The binder covers a mostly helical surface of an HTH iclR-type domain-containing protein from Gammaproteobacteria, where nonpolar side chains lie beside an arginine and a histidine-bearing loop. It is a minibinder of 66 residues that meets this target with two helices.

Target sequence: MGKRRLAWQFLCLCHAREHDFSAEQVAQAVGMNSENARIFLALLNKAGRLERVWQGRGALSHRYRLLDASPLPLFKRKQPRKQPLVHQRIWNSVRILRMFTVAEVAATARASEITTRRYLRALERSRLLRVVNREEGRVLYRLNLDSGTEPPQVKPGGVYVPSRQQLYPYREEL

Starting binder sequence: SREERIAELKAMIATYDKKISINQGMLKAMKASGDYKQSTFDATDNSAFINMVRYHKAEVELEALQ

Backbone model:
Amino acid sequence: MGKRRLAWQFLCLCHAREHDFSAEQVAQAVGMNSENARIFLALLNKAGRLERVWQGRGALSHRYRLLDASPLPLFKRKQPRKQPLVHQRIWNSVRILRMFTVAEVAATARASEITTRRYLRALERSRLLRVVNREEGRVLYRLNLDSGTEPPQVKPGGVYVPSRQQLYPYREEL
Amino acid sequence: SREERIAELKAMIATYDKKISINQGMLKAMKASGDYKQSTFDATDNSAFINMVRYHKAEVELEALQ
């Protein structure tokens, strides 16, 4: 990640200069959203790389110092250990259900109907799904192509299927 | 030119490195004496942070040109 790499470089500078920092200072230094900076610092803290040198309260943020500037395994592409990304959950549900509505996938995937509808529509436009039935604003889909566990990725002009290293263009591109 | 920008960035990095060292020497002297206004300490510390940000941004740009 570009911003996290820049943030890490900045923290190493702070470490070399024996200067503490807050999440807001990191965000300011690298042009990162403050919440993303807090998440990044929380990951480093869980990894044992930070020490809280001052406890924040109210409007005053915590201050940390970097204990160890040695290279991070975090920059290996390790997926955050929270729940799988929403598209992965939707894709898993699609593969399990095989024939489904937006509501059924959204419920199974624990995803919003809006997000689910957008993703399923992209997959249908690229012919990875097809519409079996349309009744009073309700769409029934069927899975056409089970490309495996990796979720297809929405890209400009179509959907990229990593296992096949192939972009499936939207049908209007024909 | 790219070569001119590289030379400029190297000079900026050297300048900011020196300013950070000056800021940190002042902070160290204040801590050692214990005779300082908190507002002066905070302003000096903020100056150190700003110069570290400038150093960092110059370093990133230099890396991208090389």
């Amino acid at each position: 990640m570009g911003k996290r790499r820049l943030a890490w470089q900045f923290l190493c500078l702070c470490h070399a200069r024996e200067h503490d920092f807050s999440a807001e200072q990191v965000a300011q230094a690298v042009g990162m959203n403050s919440e993303n900076a807090r998440i990044f610092l929380a990951l480093l803290n869980k990894a044992g790389r930070l020490e809280r040198v001052w406890q924040g309260r109210g409007a005053l943020s915590h201050r940390y110092r970097l204990l160890d500037a040695s290279p991070l395994p975090l920059f290996k592409r390790k997926q955050p250990r929270k729940q799988p990304l929403v598209h992965q959950r939707i894709w898993n549900s699609v593969r399990i259900l095989r024939m489904f509505t937006v509501a059924e996938v959204a419920a199974t995937a624990r995803a919003s109907e809006i997000t689910t509808r957008r993703y399923l529509r992209a997959l249908e436009r690229s012919r990875l799904l097809r519409v079996v039935n349309r009744e009073e604003g309700r769409v029934l889909y069927r899975l056409n192509l089970d490309s495996g566990t990796e979720p297809p990725q929405v890209k400009p002009g179509g959907v990229y299927v990593p296992s096949r290293q192939q972009l499936y263009p939207y049908r209007e591109e024909l | 030119s790219r070569e001119e920008r590289i030379a400029e960035l190297k000079a900026m990095i050297a300048t900011y490195d020196k300013k950070i060292s000056i800021n940190q020497g002042m902070l160290k002297a204040m801590k050692a004496s214990g005779d300082y206004k908190q507002s002066t300490f905070d302003a000096t510390d903020n100056s150190a942070f700003i110069n570290m940000v400038r150093y960092h941004k110059a370093e990133v740009e230099l890396e991208a040109l090389q």

All structures here are modelled, and every effect on binding is computed from them rather than measured. Each trial alters the running best, initially the starting binder, and is compared with it.

Trial 1. What does the swap Asn46Lys do in the binder's second helix?

Result: Predicted affinity is lower. Neither the asparagine nor the lysine keeps a steady hold on the target, so the contacts do not explain the loss. The starting binder remains the running best.

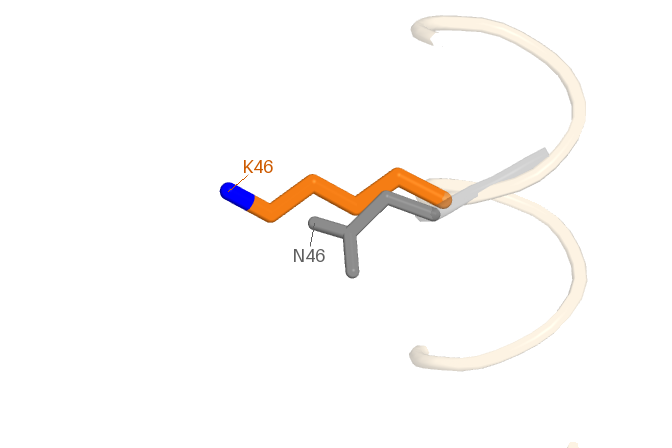
Asn46Lys is shown with the old side chain gray and the new one orange; target residues, blue in close-ups, are too distant to appear here. In every panel, a dashed line is a polar contact in that particular model; a bond that most other predictions lack is treated as absent in the text.

Trial 2. How does Asp17Gln, in the first helix, affect binding?

Result: It is predicted to weaken binding greatly. The binder's Asp17 forms a salt bridge with the target's Arg17, whereas the variant cannot be placed reliably on the target. Glutamine can make hydrogen bonds but has no charge, which suggests that the charge pairing matters. Asp17 stays.

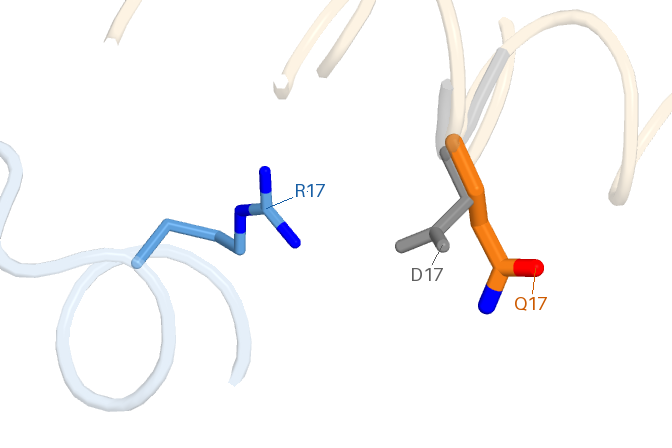
Asp17Gln beside target Arg17, with the variant laid onto the earlier pose.

Trial 3. What follows from Ile20Gln, about a turn further along that helix?

Result: The variant is a far poorer predicted binder and is dropped. Ile20 rests against target Arg17, and with glutamine the binding arrangement becomes uncertain. Arginine has a hydrocarbon stem beneath its charged tip, and a nonpolar neighbour probably supports it better than an amide does.

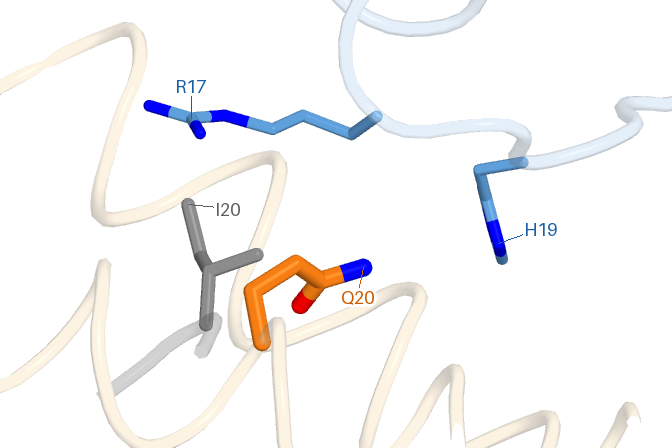
Ile20Gln with target Arg17 and His19.

Trial 4. How does the binder fare with Ala48Tyr in its second helix?

Result: Predicted affinity is much lower. Ala48 only grazes target His19. The tyrosine lies against target Arg17 and His19 and hydrogen-bonds to the Arg17 backbone, while binder Lys28 gains a salt bridge with target Glu18. These added contacts do not account for the loss, though the large ring may be awkward to accommodate. The swap is not kept.

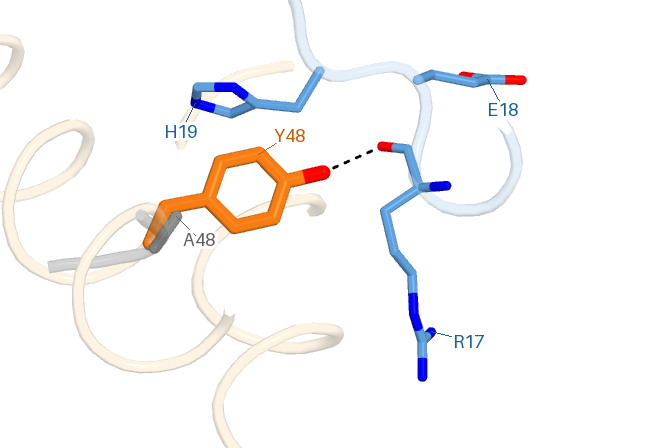
Ala48Tyr with target Arg17, Glu18 and His19.

Trial 5. What is the effect of Phe49Gln at the next position?

Result: This swap is predicted to be severely damaging. Phe49 sits against target Phe10, Gln25 and Gln28, and the glutamine variant finds no dependable placement. A smaller, polar side chain probably cannot replace the ring's broad contact with the target's phenylalanine. Phe49 stays.

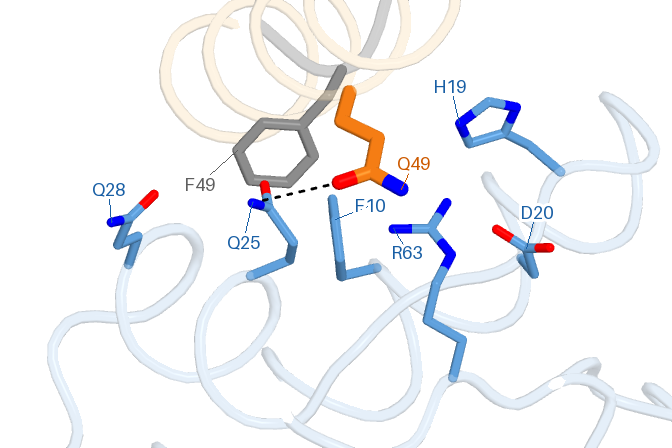
Phe49Gln amid target residues including Phe10, Gln25 and Gln28.

Trial 6. What happens when Asp17Gln and Ala48Tyr are combined?

Result: The pair is predicted to weaken binding greatly, as each swap does alone. The modelled complex is too uncertain to assign contacts to either new residue. Nothing suggests that the tyrosine compensates for removing the salt bridge to target Arg17, and both swaps are discarded.

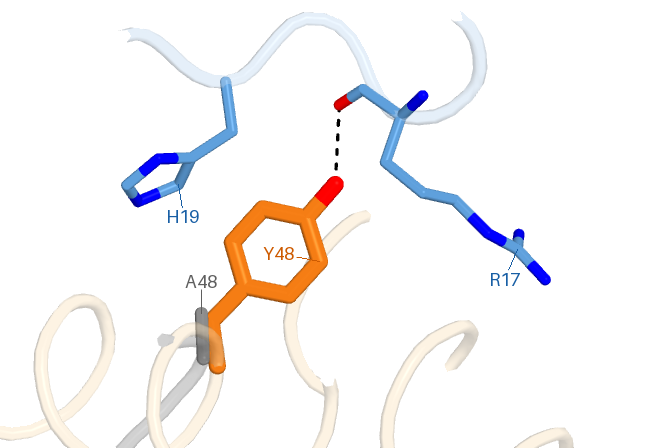
Ala48Tyr from the paired swaps, with target Arg17 and His19.

Trial 7. How does Phe49Trp compare with the running best?

Result: It is a poorer predicted binder. Tryptophan keeps contact with target Phe10 and Gln25, leaves Gln28, and reaches Cys14, His19 and Phe21. The loss is milder than with glutamine, suggesting that this site suits an aromatic ring but fits phenylalanine's size better. Phe49 is retained.

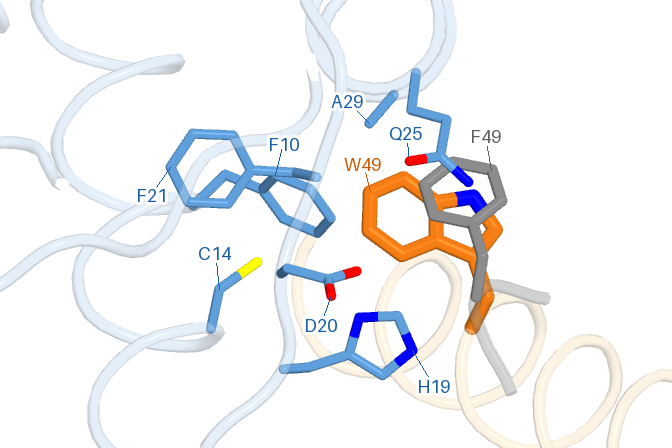
Phe49Trp amid target residues including Phe10, Cys14, His19, Phe21 and Gln25.

Trial 8. What does His56Ile do further along the second helix?

Result: Predicted affinity is far lower. His56 hydrogen-bonds to the backbone of target Leu6 and leans on Gln9 and Phe10, whereas isoleucine meets only Leu13. Binder Val53 also loses target Phe10, and binder Val60 loses Leu6. Binder Asp45 gains a salt bridge with target Arg63, but this apparently cannot offset the looser nonpolar packing. The running best is unchanged.

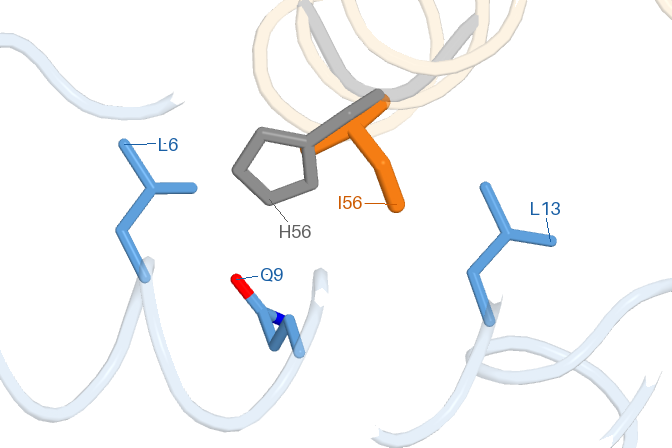
His56Ile with target Leu6, Gln9 and Leu13, the old binder laid onto the new pose.

Trial 9. What comes of Val60Leu, another turn along?

Result: The swap is predicted to be very damaging and is set aside. Val60 touches target Leu6, but the leucine variant has no trustworthy pose. Both side chains are nonpolar, so leucine's extra length or different branching may be the difficulty.

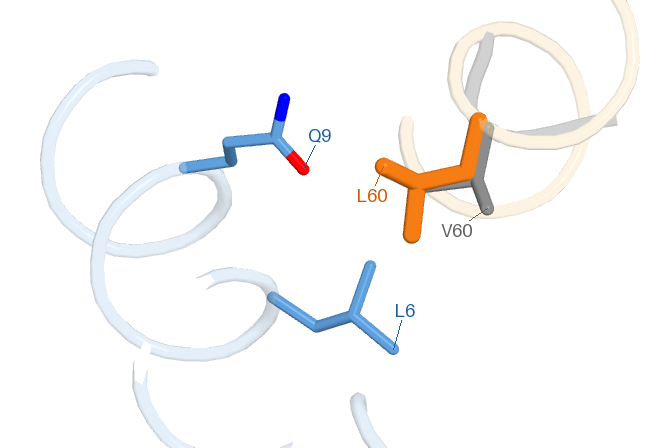
Val60Leu near target Leu6 and Gln9, with the variant laid onto the earlier pose.

Trial 10. How does Gln24Glu, in the first helix, fare together with His56Ile?

Result: This is a much poorer predicted binder, and it is not kept. Gln24 lies against target Arg17 and hydrogen-bonds to its side chain and backbone, while His56 engages target Leu6, Gln9 and Phe10. The variant's placement is too doubtful to show what replaces these contacts. His56Ile alone causes a large loss in this same binder, so the pair says little about Glu24.

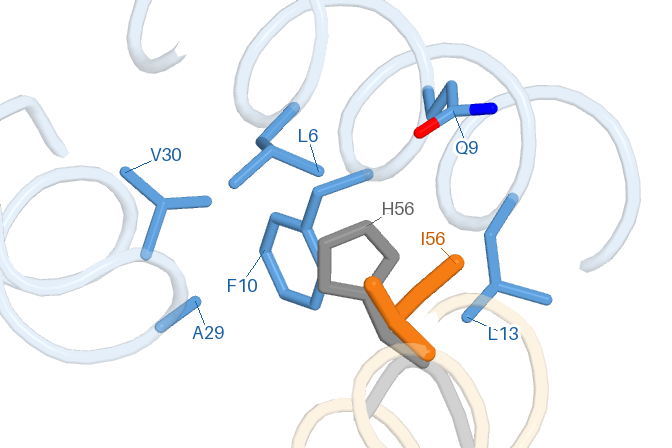
His56Ile near target Leu6, Gln9, Phe10 and Leu13, with the variant laid onto the earlier pose.

Trial 11. What if Gln24Glu is paired with Asp45Glu in the second helix?

Result: Predicted affinity is higher. Glu24 trades glutamine's contacts with target Arg17 for a salt bridge to it and a hydrogen bond to target His19. Asp45 hydrogen-bonds to that histidine, but the longer Glu45 has no consistent partner. Added negative charge beside the arginine is a plausible cause, although neither swap is tested alone. Both enter the running best.

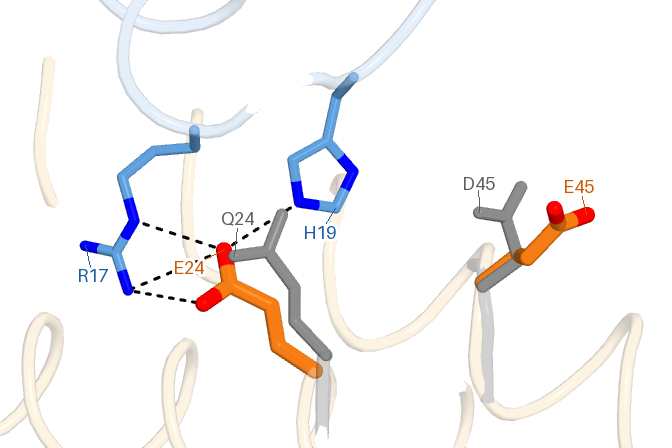
Gln24Glu and Asp45Glu with target Arg17 and His19.

Trial 12. What do Ala48Ile and Tyr55Phe do together in the second helix?

Result: They are predicted to strengthen binding. Ile48 settles against target His19, which alanine hardly reaches, and Phe55 keeps tyrosine's contact with target Leu13 while shedding the hydroxyl. The binder shifts, bringing its Glu24 against His19 and taking its Met52 off target Arg17. Better nonpolar packing may be responsible, but the credit cannot be divided. Both swaps are carried forward.

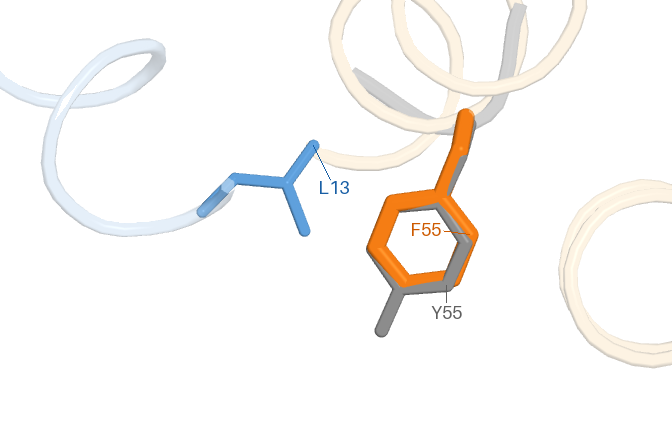
Tyr55Phe with target Leu13, the old binder laid onto the new pose.

Trial 13. How do Val53Arg and His56Met change the picture?

Result: The pair lowers predicted affinity and is dropped. Val53 contacts target Phe10 and Ala29; arginine keeps Ala29 and hydrogen-bonds to the Gln28 backbone, but leaves Phe10. Met56 lies along target Leu6, Gln9, Phe10 and Leu13 without histidine's hydrogen bond.

As the pose moves, binder Glu45 gains a hydrogen bond to target Gln25 and a salt bridge to Arg63, while nearing the like-charged Asp20. Binder Phe49, Met52 and Val60 lose target Gln28, His19 and Leu6, respectively. A charged residue may suit the nonpolar site at position 53 poorly, though either swap could be at fault.

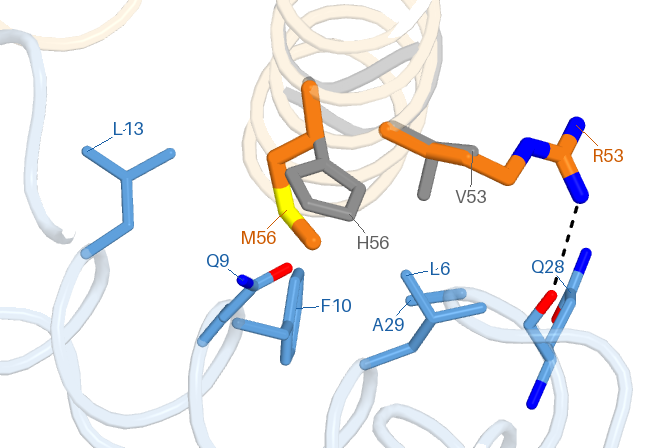
Val53Arg and His56Met near target Leu6, Phe10, Gln28 and Ala29, the old binder laid onto the new pose.

Trial 14. What is the effect of Ile48Tyr?

Result: Predicted affinity is much lower, so Ile48 stays. Tyrosine preserves the contact with target His19 and again hydrogen-bonds to the Arg17 backbone. The binder moves, however, and its Glu24 and Met52 lose His19, even as Glu45 gains a hydrogen bond to it and Met52 regains target Arg17. Together with trial 4, this suggests that tyrosine is too bulky here.

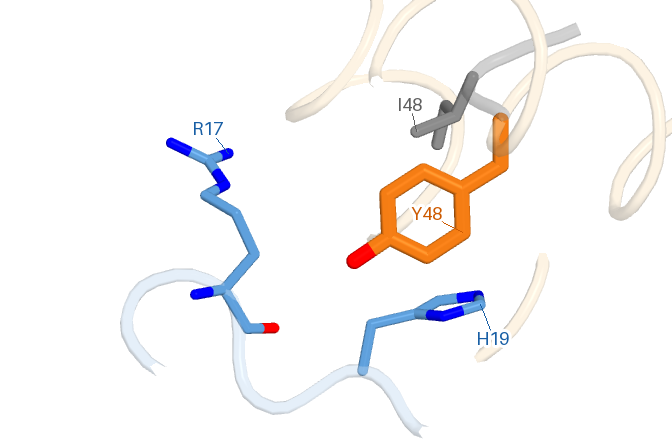
Ile48Tyr with target Arg17 and His19.

Trial 15. What happens with Glu24Gln and, in the second helix, Met52Leu?

Result: The variant is a poorer predicted binder. Gln24 hydrogen-bonds to the backbone of target Arg17 but gives up the salt bridge and the hold on His19. Leu52 keeps target Leu13 and His19, loses Cys14, and adds Phe10 and Arg17. In the shifted pose, binder Glu45 hydrogen-bonds to His19 and approaches the target's negative Asp20. A cost from losing Glu24's charge would agree with trial 11, but leucine may contribute. Neither swap is kept.

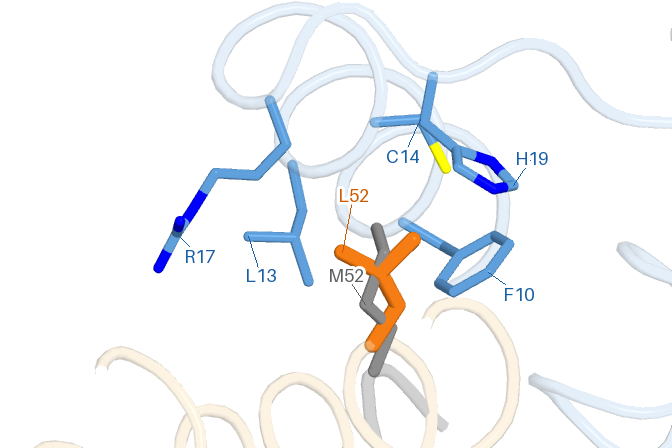
Met52Leu with target Phe10, Leu13, Cys14, Arg17 and His19.

Trial 16. What do Glu3Ile and Ile6Val do near the start of the first helix?

Result: They are predicted to be tolerated, with affinity about unchanged. Neither position has lasting contact with the target before or after, which fits the lack of effect. The running best stays as it is.

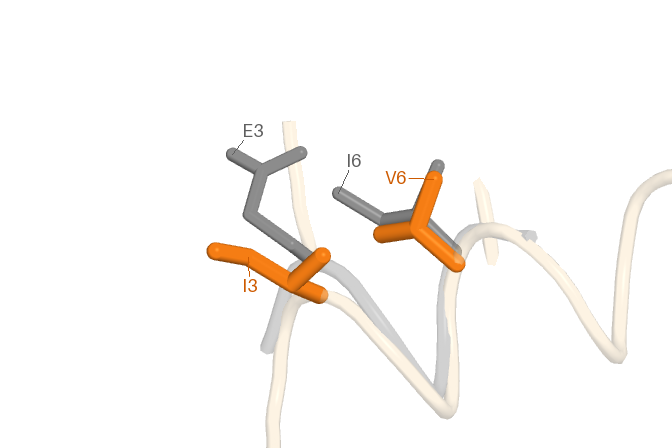
Glu3Ile and Ile6Val, the old binder laid onto the new pose, with no target residue near enough to draw.

Trial 17. How does His56Ile fare in the present running best?

Result: It is predicted to be advantageous and is carried forward. Isoleucine gives up the hydrogen bond to the backbone of target Leu6, but now keeps Gln9 and Phe10 while adding Leu13. The binder repositions, so that its Glu45 hydrogen-bonds to target Gln25 and pairs with Arg63, despite coming near Asp20. Binder Phe49, Phe55 and Val60 lose target Gln28, Leu13 and Leu6, respectively.

The same swap causes a large predicted loss in trial 8. The swaps adopted since then probably allow a pose in which isoleucine fits the nonpolar patch. Glu45's new contacts may help, but they also appear in trial 13 without a net gain.

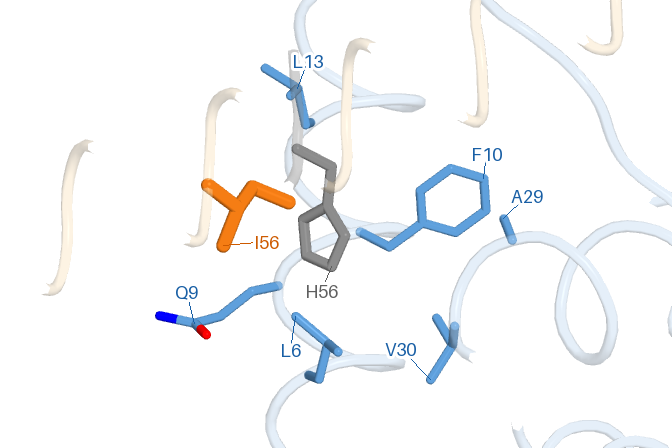
His56Ile amid target residues including Leu6, Gln9, Phe10 and Leu13.

Trial 18. What follows from Glu24Asp together with Phe49Asn?

Result: Predicted affinity is far lower, and both swaps are rejected. The shorter Asp24 keeps its hold on target His19 but loses the salt bridge to Arg17. Phe49 by now contacts target Phe10, Cys14, His19 and Gln25, of which asparagine retains only Phe10. Binder Ile56 gains target Leu6. Lost reach and lost aromatic surface could each contribute.

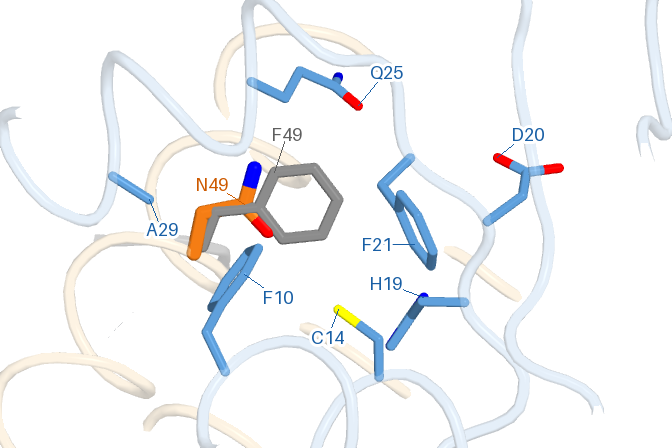
Phe49Asn amid target residues including Phe10, Cys14, His19 and Gln25.

The best design overall comes from trial 17 and carries Gln24Glu, Asp45Glu, Ala48Ile, Tyr55Phe and His56Ile. It is a far better predicted binder than the start, and its interface is modelled with confidence.

Final binder sequence: SREERIAELKAMIATYDKKISINEGMLKAMKASGDYKQSTFDATENSIFINMVRFIKAEVELEALQ

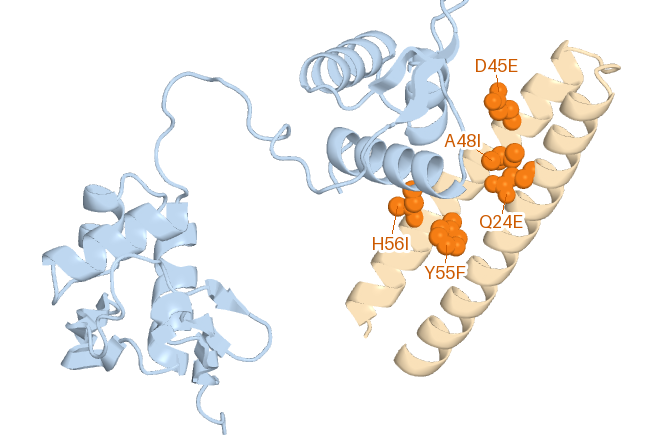
The whole final complex, with the target pale blue, the binder pale orange and the side chains that differ from the start as orange spheres.

Against this target, the predictions favor a first helix that surrounds target Arg17. Binder Asp17 and Glu24 supply negative charge, Ser21 a hydrogen bond and Ile20 nonpolar support. At position 24, glutamate has the length to engage both the arginine and target His19.

On the second helix, they favor a nonpolar face over target Phe10, Leu13, Cys14 and His19, built from a medium-sized Ile48, an aromatic Phe49, a flexible Met52 and compact Val53 and Ile56. Isoleucine at 56 is favored only in the company of the other adopted swaps. At the edges, a small Val60 ends up against target Met1, and Glu45 reaches target Gln25 and Arg63.

The predictions argue against glutamine at binder positions 17 and 20, tyrosine at 48, polar residues or tryptophan at 49, leucine at 60 and, for no evident reason, lysine at 46. They favor side chains that fit the pose as a whole, since added contacts alone do not ensure higher predicted affinity.